# Editing a nanobody against a Kitasatospora DUF427 domain-containing protein

Target, a DUF427 domain-containing protein from Kitasatospora: MADQRADHGTRPGAAPDLSAAGSVHHINAGILVEPGRGRIVVRAGDTVLADSQRPIVVLEGRYPVRYYIPPEDVRRELLAPSWESTYCPYKGNAVHYALASHGEGGSIAWSYPVPLSGMEALTGLIAFYQERVDIDVEPSD

Starting nanobody, numbered sequentially along the chain: QVQLVESGGGLVQAGGSLRLSCAASGSISRFGLIGWYRQAPGKQRELVAAILINGYIYYADSVKGRFTLSRDNAKNTVYLQMNSLKPEDTAVYYCNVESPLNYWGQGTQVTVSS

Folding the sequences together gives this model.
């Protein structure tokens, strides 16, 4: 279950310990969007699907932390669209991807190609279901 | 490897209509997004209209009610019907398929004279 809506704004727009270049804040919808620190590597088995030093971190109420990865840092040739669609009342329509090698296999990732107002920072970024892939986070020193 | 070829651009008077076509050389049955972007000189490229795999169709506010996106799966072709054209619609229009790799056409010029 990816990216279900949050229904309260318990996280004011504070930007803790982010890069010196600044922070991206979302207005009080209970969703915090900010640059991540460190390296994210995403794998399916032995195959690296993504490797990024510039993820966007999304904190949304009680949902797991989600890492949105620039598509340039994703091996997109290894992904294919799936038929799954979801809708978030705060982010919009999500499209989903499966491993290309599995054809119509289950989704492992999603993206918001046309996010709702206020979520433009997520446009086209790719997030992965942490329960369906292996995500390794390497913090910055 | 999808190749996209746009056609249907041209010069038209304000208030007129054009129909853009985007023909794909490969299958486009699996996609995250298919749509049209435009770029006027000196401006950023903007998404004009797109259809998502679930059938949801997005339109930019500036074109809602005037432009209609449609698709012919049998011909691997996407159309943008542009009605009530304004000089502000003057731009190069690009077809795009996202899968999640992005494929772009070469662009077709639309010029709307007042």
């Amino acid at each position: 279950m990816a990216d279900q809506r949050a229904d309260h704004g318990t996280r004011p727009g504070a930007a803790p310990d982010l890069s010196a270049a600044g922070s991206v804040h979302h207005i009080n919808a209970g969703i915090l969007v900010e640059p991540g620190r460190g390296r994210i590597v995403v794998r399916a088995g032995d195959t690296v699907l993504a490797d990024s030093q510039r993820p966007i971190v999304v904190l949304e109420g009680r949902y797991p932390v989600r890492y949105y990865i620039p598509p340039e840092d994703v091996r997109r040739e290894l992904l294919a669209p799936s038929w799954e669609s979801t809708y978030c009342p705060y982010k919009g329509n999500a499209v989903h991807y499966a491993l290309a090698s599995h054809g119509e296999g289950g989704s492992i990732a999603w993206s918001y190609p046309v996010p709702l107002s206020g979520m433009e920072a997520l446009t086209g970024l790719i997030a992965f279901y942490q329960e369906r892939v292996d995500i390794d986070v390497e913090p910055s020193d | 490897q999808v190749q996209l070829v746009e056609s249907g651009g041209g010069l038209v008077q304000a208030g007129g209509s054009l129909r853009l076509s985007c023909a794909a050389s490969g299958s486009i049955s699996r996609f995250g997004l298919i749509g049209w972007y435009r770029q006027a000189p000196g401006k950023q490229r903007e998404l004009v209209a797109a259809i998502l795999i679930n059938g949801y169709i997005y339109y930019a506010d500036s074109v809602k009610g005037r432009f209609t996106l449609s698709r012919d799966n049998a011909k691997n072709t996407v159309y943008l019907q542009m009605n009530s054209l304004k000089p502000e619609d003057t731009a190069v229009y690009y077809c795009n398929v996202e899968s999640p790799l992005n494929y772009w056409g070469q662009g077709t010029q639309v010029t709307v004279s007042s």

Nothing was measured at the bench; all structures and effects on binding are model predictions.

## P100I

Carrying P100I, the binder was predicted to attach much less firmly than the starting sequence, which served as the first working design. Pro100, in the binder's CDR3, had rested against target Arg76, Leu79 and Tyr97. With isoleucine there, the complex could not be placed reliably. Both residues are nonpolar, so the site may depend on proline's compact ring or its restraint of the backbone.

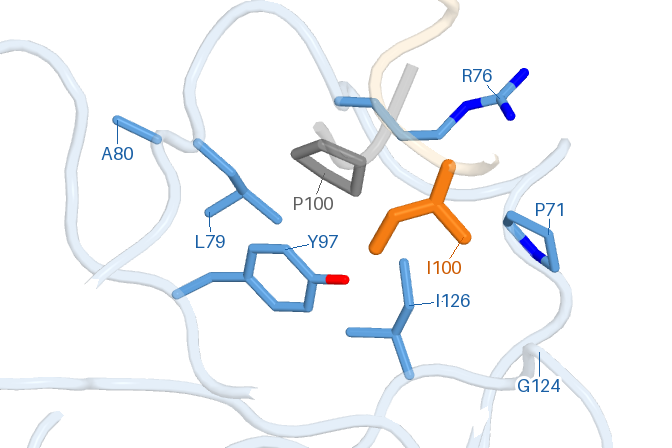
P100I near target Arg76, Leu79 and Tyr97, with the old side chain in gray, the new one in orange and target residues in blue. Dashes in these pictures mark polar contacts in a single prediction; some don't hold up in repeat predictions, and the text doesn't count them.

## P100G

The predicted annotation for P100G was affinity-reducing. Where the binder's proline had sat snugly, glycine only grazed target Arg76, Leu79, Pro81 and Tyr97, and binder Leu52 also lost contact with target Val95. Glycine removes the ring and loosens the backbone. With both a larger and a smaller residue faring worse, proline seemed to supply a particular shape, and it stayed.

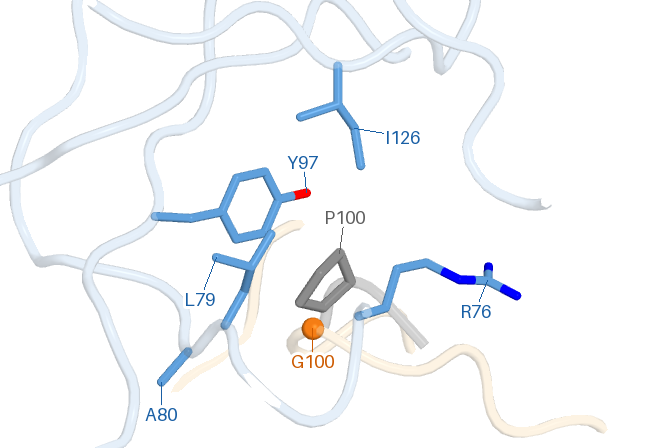
P100G with target Arg76, Leu79, Ala80 and Tyr97.

## F31L

The modelled outcome of F31L was a large loss of binding. Phe31, in the binder's CDR1, had only brushed target Pro81, yet the leucine variant gave no dependable pose. So faint a contact did not explain the loss. The aromatic ring may instead support the binder's own loop, and it was retained.

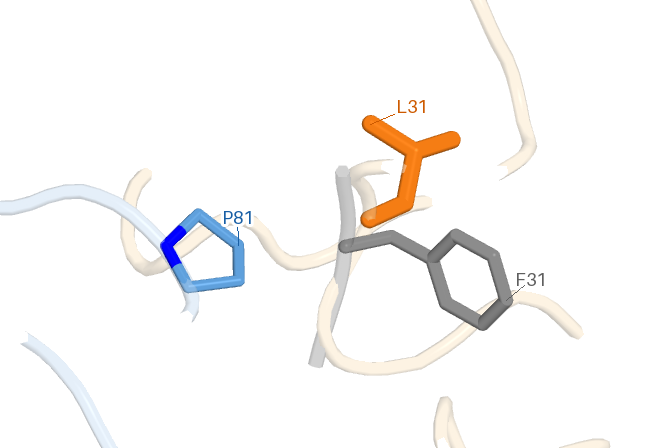
F31L beside target Pro81.

## Y56H

For the Y56H variant, predicted binding deteriorated. In the binder's CDR2, histidine still lay against target Asn93, as Tyr56 had, while binder Glu98 lost its packing against target Tyr97. The local contacts gave no clear reason, though the smaller, more polar ring may cover this surface less well. Tyrosine stayed.

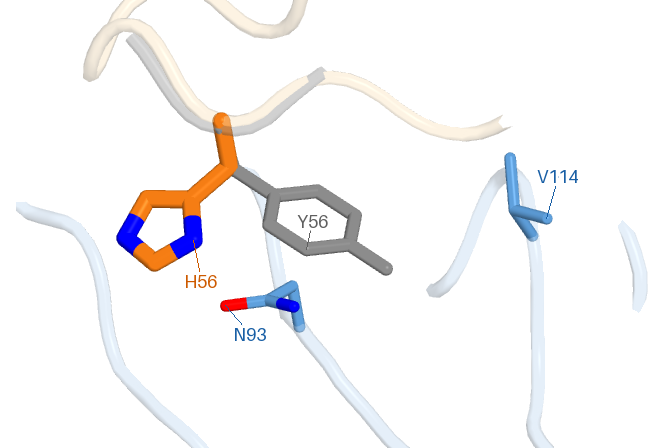
Y56H with target Asn93 and Val114.

## L52F

Computationally, the binder carrying L52F bound comparably to the working design. Leu52, in CDR2, had met target Asn93, Val95 and Pro113. Phenylalanine kept these partners and reached target Val114, but binder Arg30 no longer rested on target Pro81. This largely nonpolar patch apparently had room for a bigger hydrophobic side chain without rewarding it, so the edit was not kept.

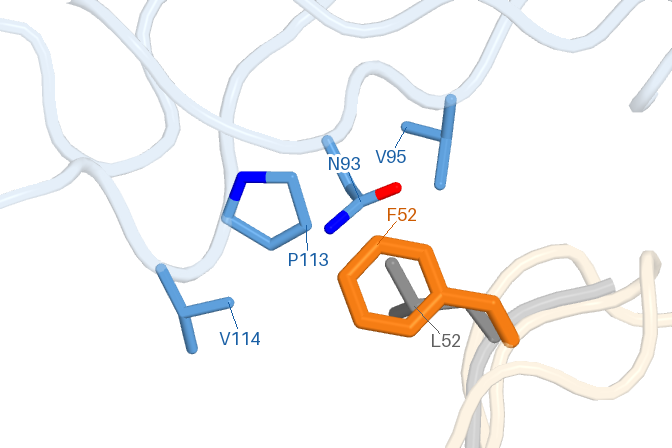
L52F among target Asn93, Val95, Pro113 and Val114.

## N102D

Honestly, the N102D variant looked like an improvement in predicted binding. Asn102, in the binder's CDR3, had made only glancing contact with Arg76, on a target helix. Aspartate formed a salt bridge with that arginine, and the backbone of binder Pro100 gained a hydrogen bond to it as well. Aspartate is nearly the same shape as asparagine, so the added negative charge was the likely source of the gain. N102D entered the working design.

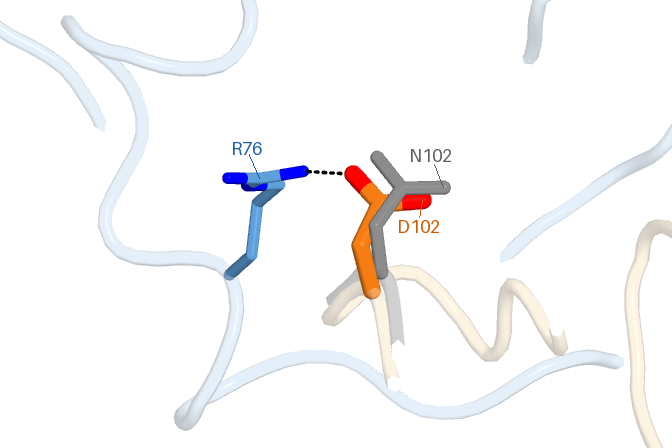
N102D beside target Arg76.

## N54T

Carrying N54T, the binder was expected to hold the target far less firmly. In the working design, Asn54 of CDR2 hydrogen-bonded to target Ser85 and Asn93. Threonine still touched Ser85 but made neither bond. Although it is polar too, its hydroxyl sits closer to the backbone and probably could not match the reach of an amide that both donates and accepts hydrogen bonds. Asparagine was kept.

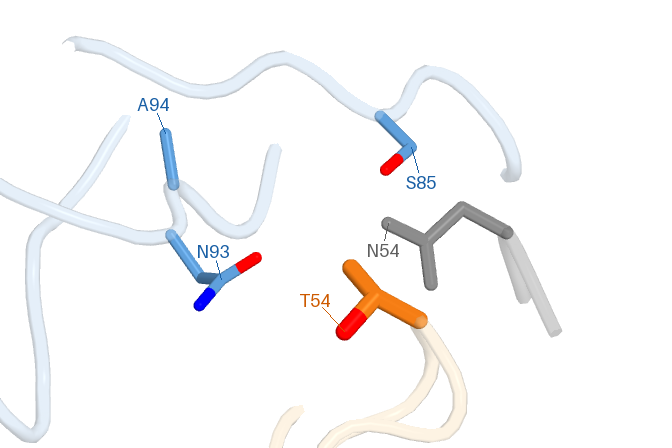
N54T with target Ser85, Asn93 and Ala94.

## Y56R

The computed annotation for Y56R was strongly affinity-reducing. Binder Tyr56 lay against target Asn93 and Val114 in the working design, and with arginine the model found no trustworthy arrangement of the complex. Taken with the histidine result, this suggested that the site prefers a broad, uncharged ring to either a smaller polar ring or a flexible, charged chain. Tyr56 remained.

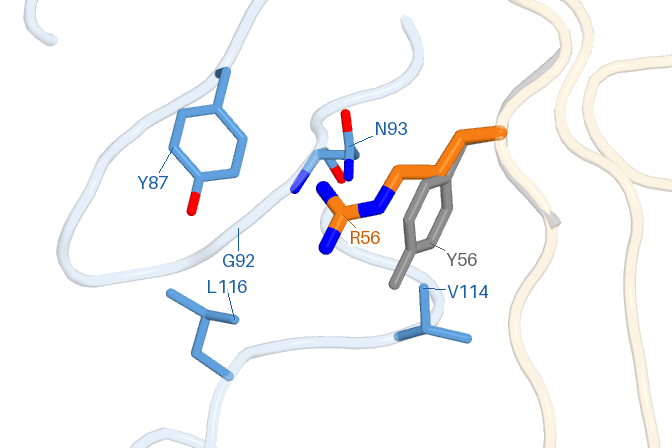
Y56R laid onto the earlier design's pose, near target Tyr87, Asn93 and Val114.

## L101I

The predicted outcome of L101I was a gain in binding. At this CDR3 position, isoleucine leaned on target Arg76 and Glu77, just as leucine had. The new contacts appeared elsewhere, with binder Tyr37 against target Pro12 and binder Glu98 against target Arg11. Isoleucine branches closer to the backbone, which may have settled CDR3 in a way that suited the target's N-terminal loop. L101I joined N102D in the working design.

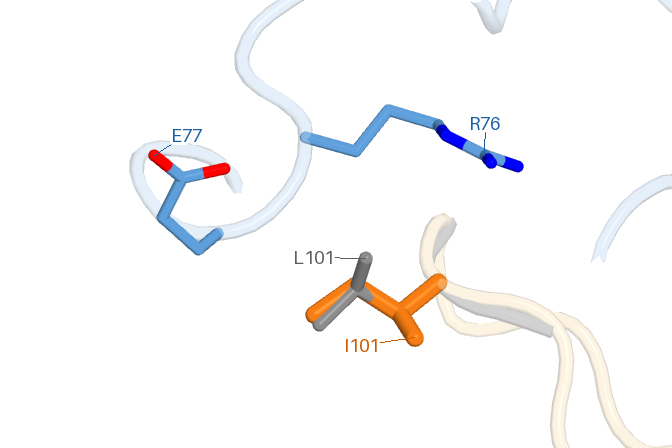
L101I with target Arg76 and Glu77, the old binder laid onto the new pose.

## L52R

For the L52R variant, modelled binding deteriorated sharply. Binder Leu52 had been nestled against target Asn93, Val95 and Pro113, whereas arginine left the docking unresolved. Since phenylalanine had been tolerated, charge was a likelier problem than bulk alone: burying a guanidinium group against valine and proline costs hydration and offers little in return. Leucine stayed.

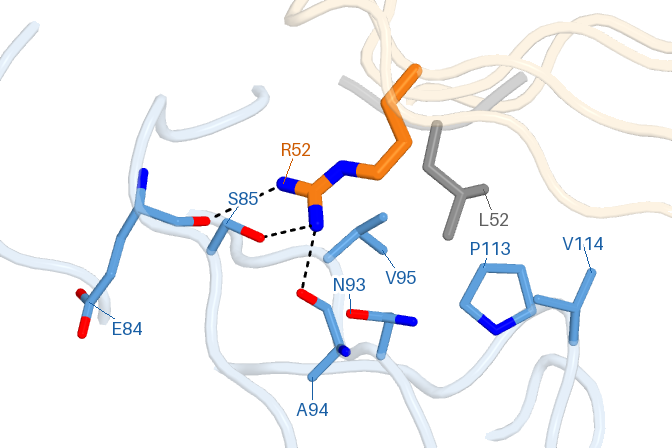
L52R near target Asn93, Val95, Pro113 and Val114.

## D102Q

Computationally, the binder carrying D102Q bound far worse than the working design. By this stage, binder Asp102 formed salt bridges with target Arg11 and Arg76, hydrogen-bonded to the Arg11 backbone and touched Thr10. Glutamine kept only a faint contact with Arg76. The pose shifted, binder Tyr37 lost target Arg11 and Pro12, and binder Arg45 lost Pro12 too. Like the original asparagine, this neutral amide apparently could not anchor the arginines, and its extra length may have added to the mismatch. Aspartate was retained.

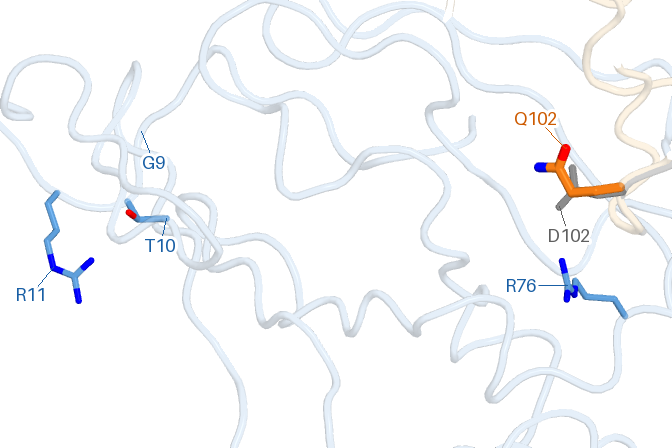
D102Q with target Thr10, Arg11 and Arg76.

## S99N

Honestly, the S99N variant looked like a step backward in the predictions. Asparagine at this CDR3 position still touched target Pro81, as serine had, but the binder moved. Binder Arg45 came away from target Pro12, and binder Asn96 and Glu98 from target Arg11. The larger side chain may have nudged CDR3 enough to disturb the hold on the target's N-terminal loop. The edit was dropped.

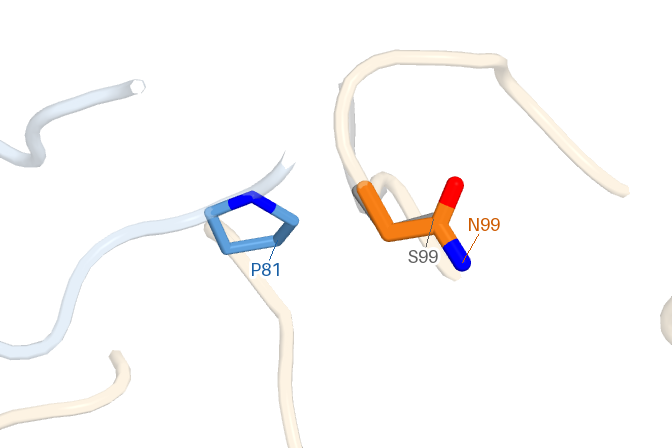
S99N beside target Pro81.

## G32L

Carrying G32L, the binder was predicted to attach more firmly. Gly32, in CDR1, had scarcely reached target Pro81 and Val95. Leucine made proper contact with both and with Tyr97, probably filling vacant space over these hydrophobic strand residues. The gain came despite lost packing in CDR3, between binder Glu98 and target Tyr97, binder Ser99 and target Pro81, and binder Pro100 and target Arg76. G32L was carried forward with L101I + N102D.

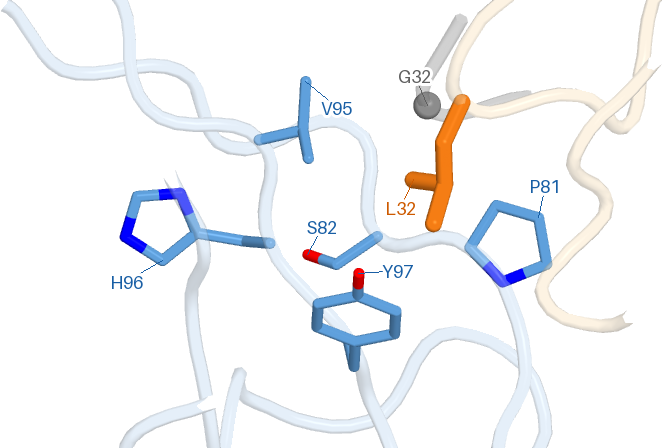
G32L with target Pro81, Val95 and Tyr97.

## L32Y

In the model, L32Y was annotated as strongly affinity-reducing. Binder Leu32 had fitted against target Pro81, Val95 and Tyr97, but tyrosine yielded no credible binding geometry. Glycine had apparently left this space underfilled, while a long, rigid ring ending in a hydroxyl may have been too large or too polar for it. Leucine stayed in the working design.

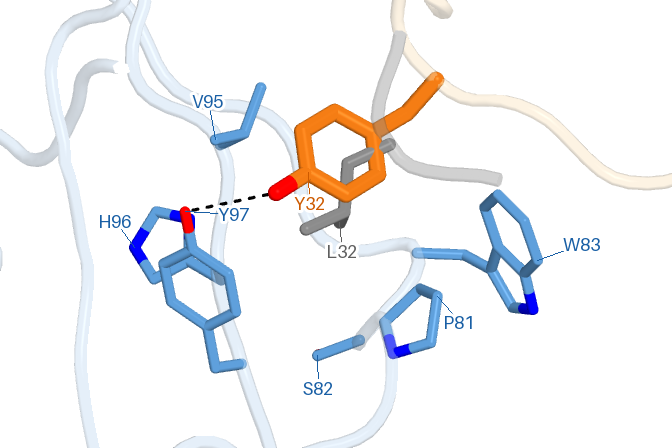
L32Y near target Pro81, Trp83, Val95 and Tyr97.

## Y103F

The outcome of Y103F was no real change in computed binding. Neither tyrosine nor phenylalanine at the end of the binder's CDR3 touched the target consistently, so the hydroxyl seemed to contribute little. Binder Tyr37 lost its contact with target Pro12, without evident cost. The edit was not adopted.

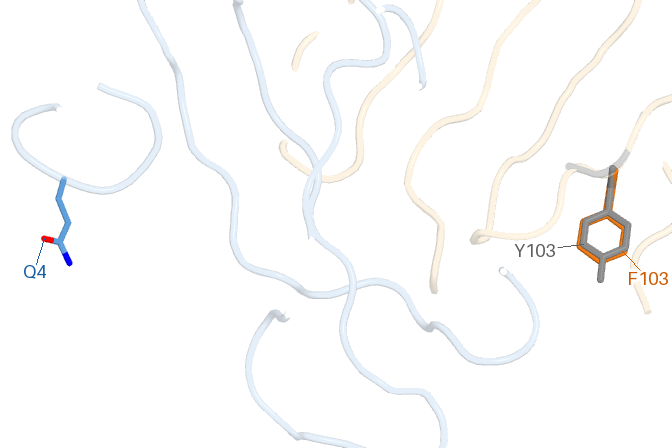
Y103F with target Gln4.

## D102W

For the D102W variant, expected binding fell steeply. Binder Asp102 had paired with target Arg11 and Arg76, and with tryptophan no convincing complex emerged. An indole can stack against arginine, but here it removed the complementary charge and added considerable bulk. Asparagine, glutamine and tryptophan had all fared worse than aspartate, pointing to a need for a compact, negatively charged residue. Asp102 remained.

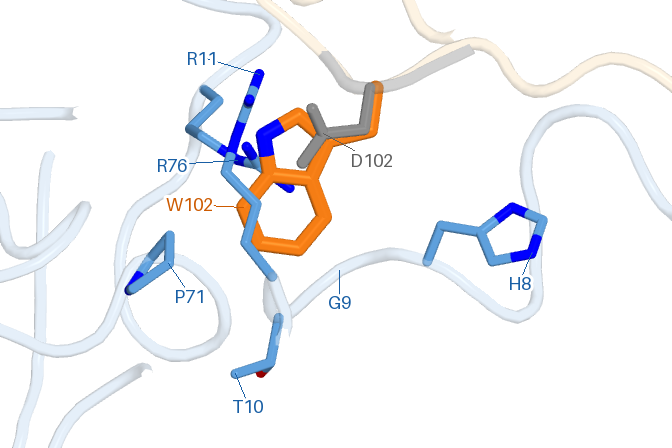
D102W laid onto the earlier design's pose, near target Thr10, Arg11 and Arg76.

## F31Y

Computationally, the binder carrying F31Y bound about as well as the working design. Binder Phe31 had skimmed target Pro81, and tyrosine made no lasting target contact. Elsewhere, hydrogen bonds appeared from binder Asn54 to target Ser85 and from binder Trp104 to the backbone of target Gly9, with no net benefit. Tolerance of tyrosine, set against the earlier loss with leucine, fitted a structural role for the aromatic ring. Phenylalanine was kept.

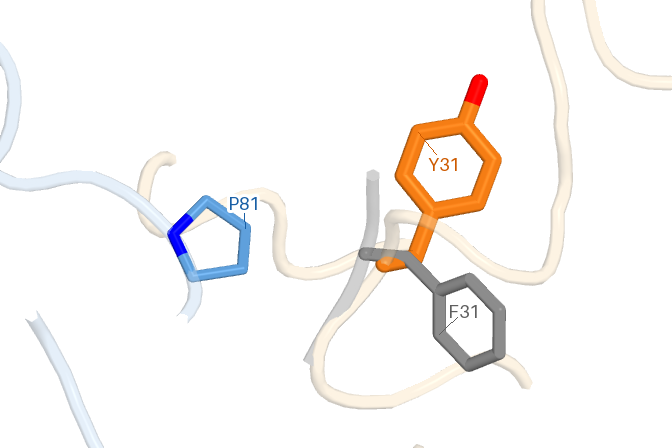
F31Y beside target Pro81.

## The final design

The best design overall carried G32L + L101I + N102D. Its predicted binding was far better than that of the starting nanobody, and its interface was modelled with confidence.

Final sequence: QVQLVESGGGLVQAGGSLRLSCAASGSISRFLLIGWYRQAPGKQRELVAAILINGYIYYADSVKGRFTLSRDNAKNTVYLQMNSLKPEDTAVYYCNVESPIDYWGQGTQVTVSS

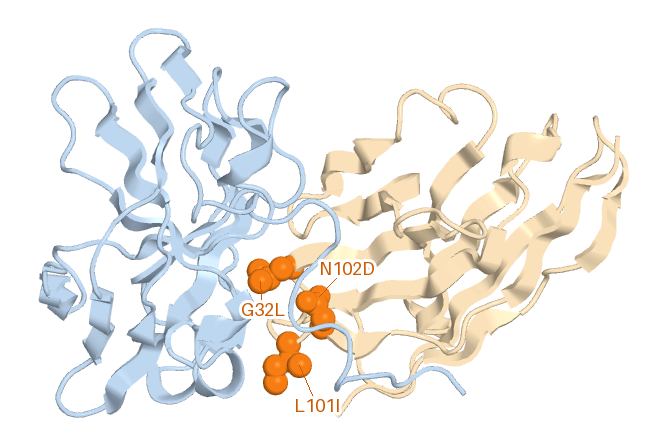
The whole final complex, with the target in pale blue, the binder in pale orange and the side chains that differ from the start as orange spheres.

## What this target wants from a binder

The predictions favored a short acidic side chain at binder position 102, where aspartate paired with target Arg11 and Arg76. Nearby, they favored proline at 100, against target Leu79, Ala80, Pro81 and Tyr97, isoleucine over leucine at 101, against target Arg76 and Glu77, and serine over asparagine at 99. Binder Glu98 and the framework residues Tyr37 and Arg45 also engaged the target's N-terminal loop, though they were never edited.

On the target's nonpolar surfaces, the predictions favored hydrophobic side chains of matching size: leucine at binder position 32 for target Pro81, Val95 and Tyr97, and leucine or phenylalanine at 52 for target Val95 and Pro113. They also favored binder Asn54 for hydrogen bonding around target Ser85 and Asn93, binder Tyr56 against target Asn93, and an aromatic ring at binder position 31, even though it hardly met the target.

The changes to avoid in the binder, on these predictions, were neutral residues at 102, replacement of Pro100, arginine at 52 or 56, histidine at 56, threonine at 54, tyrosine at 32, leucine at 31 and asparagine at 99.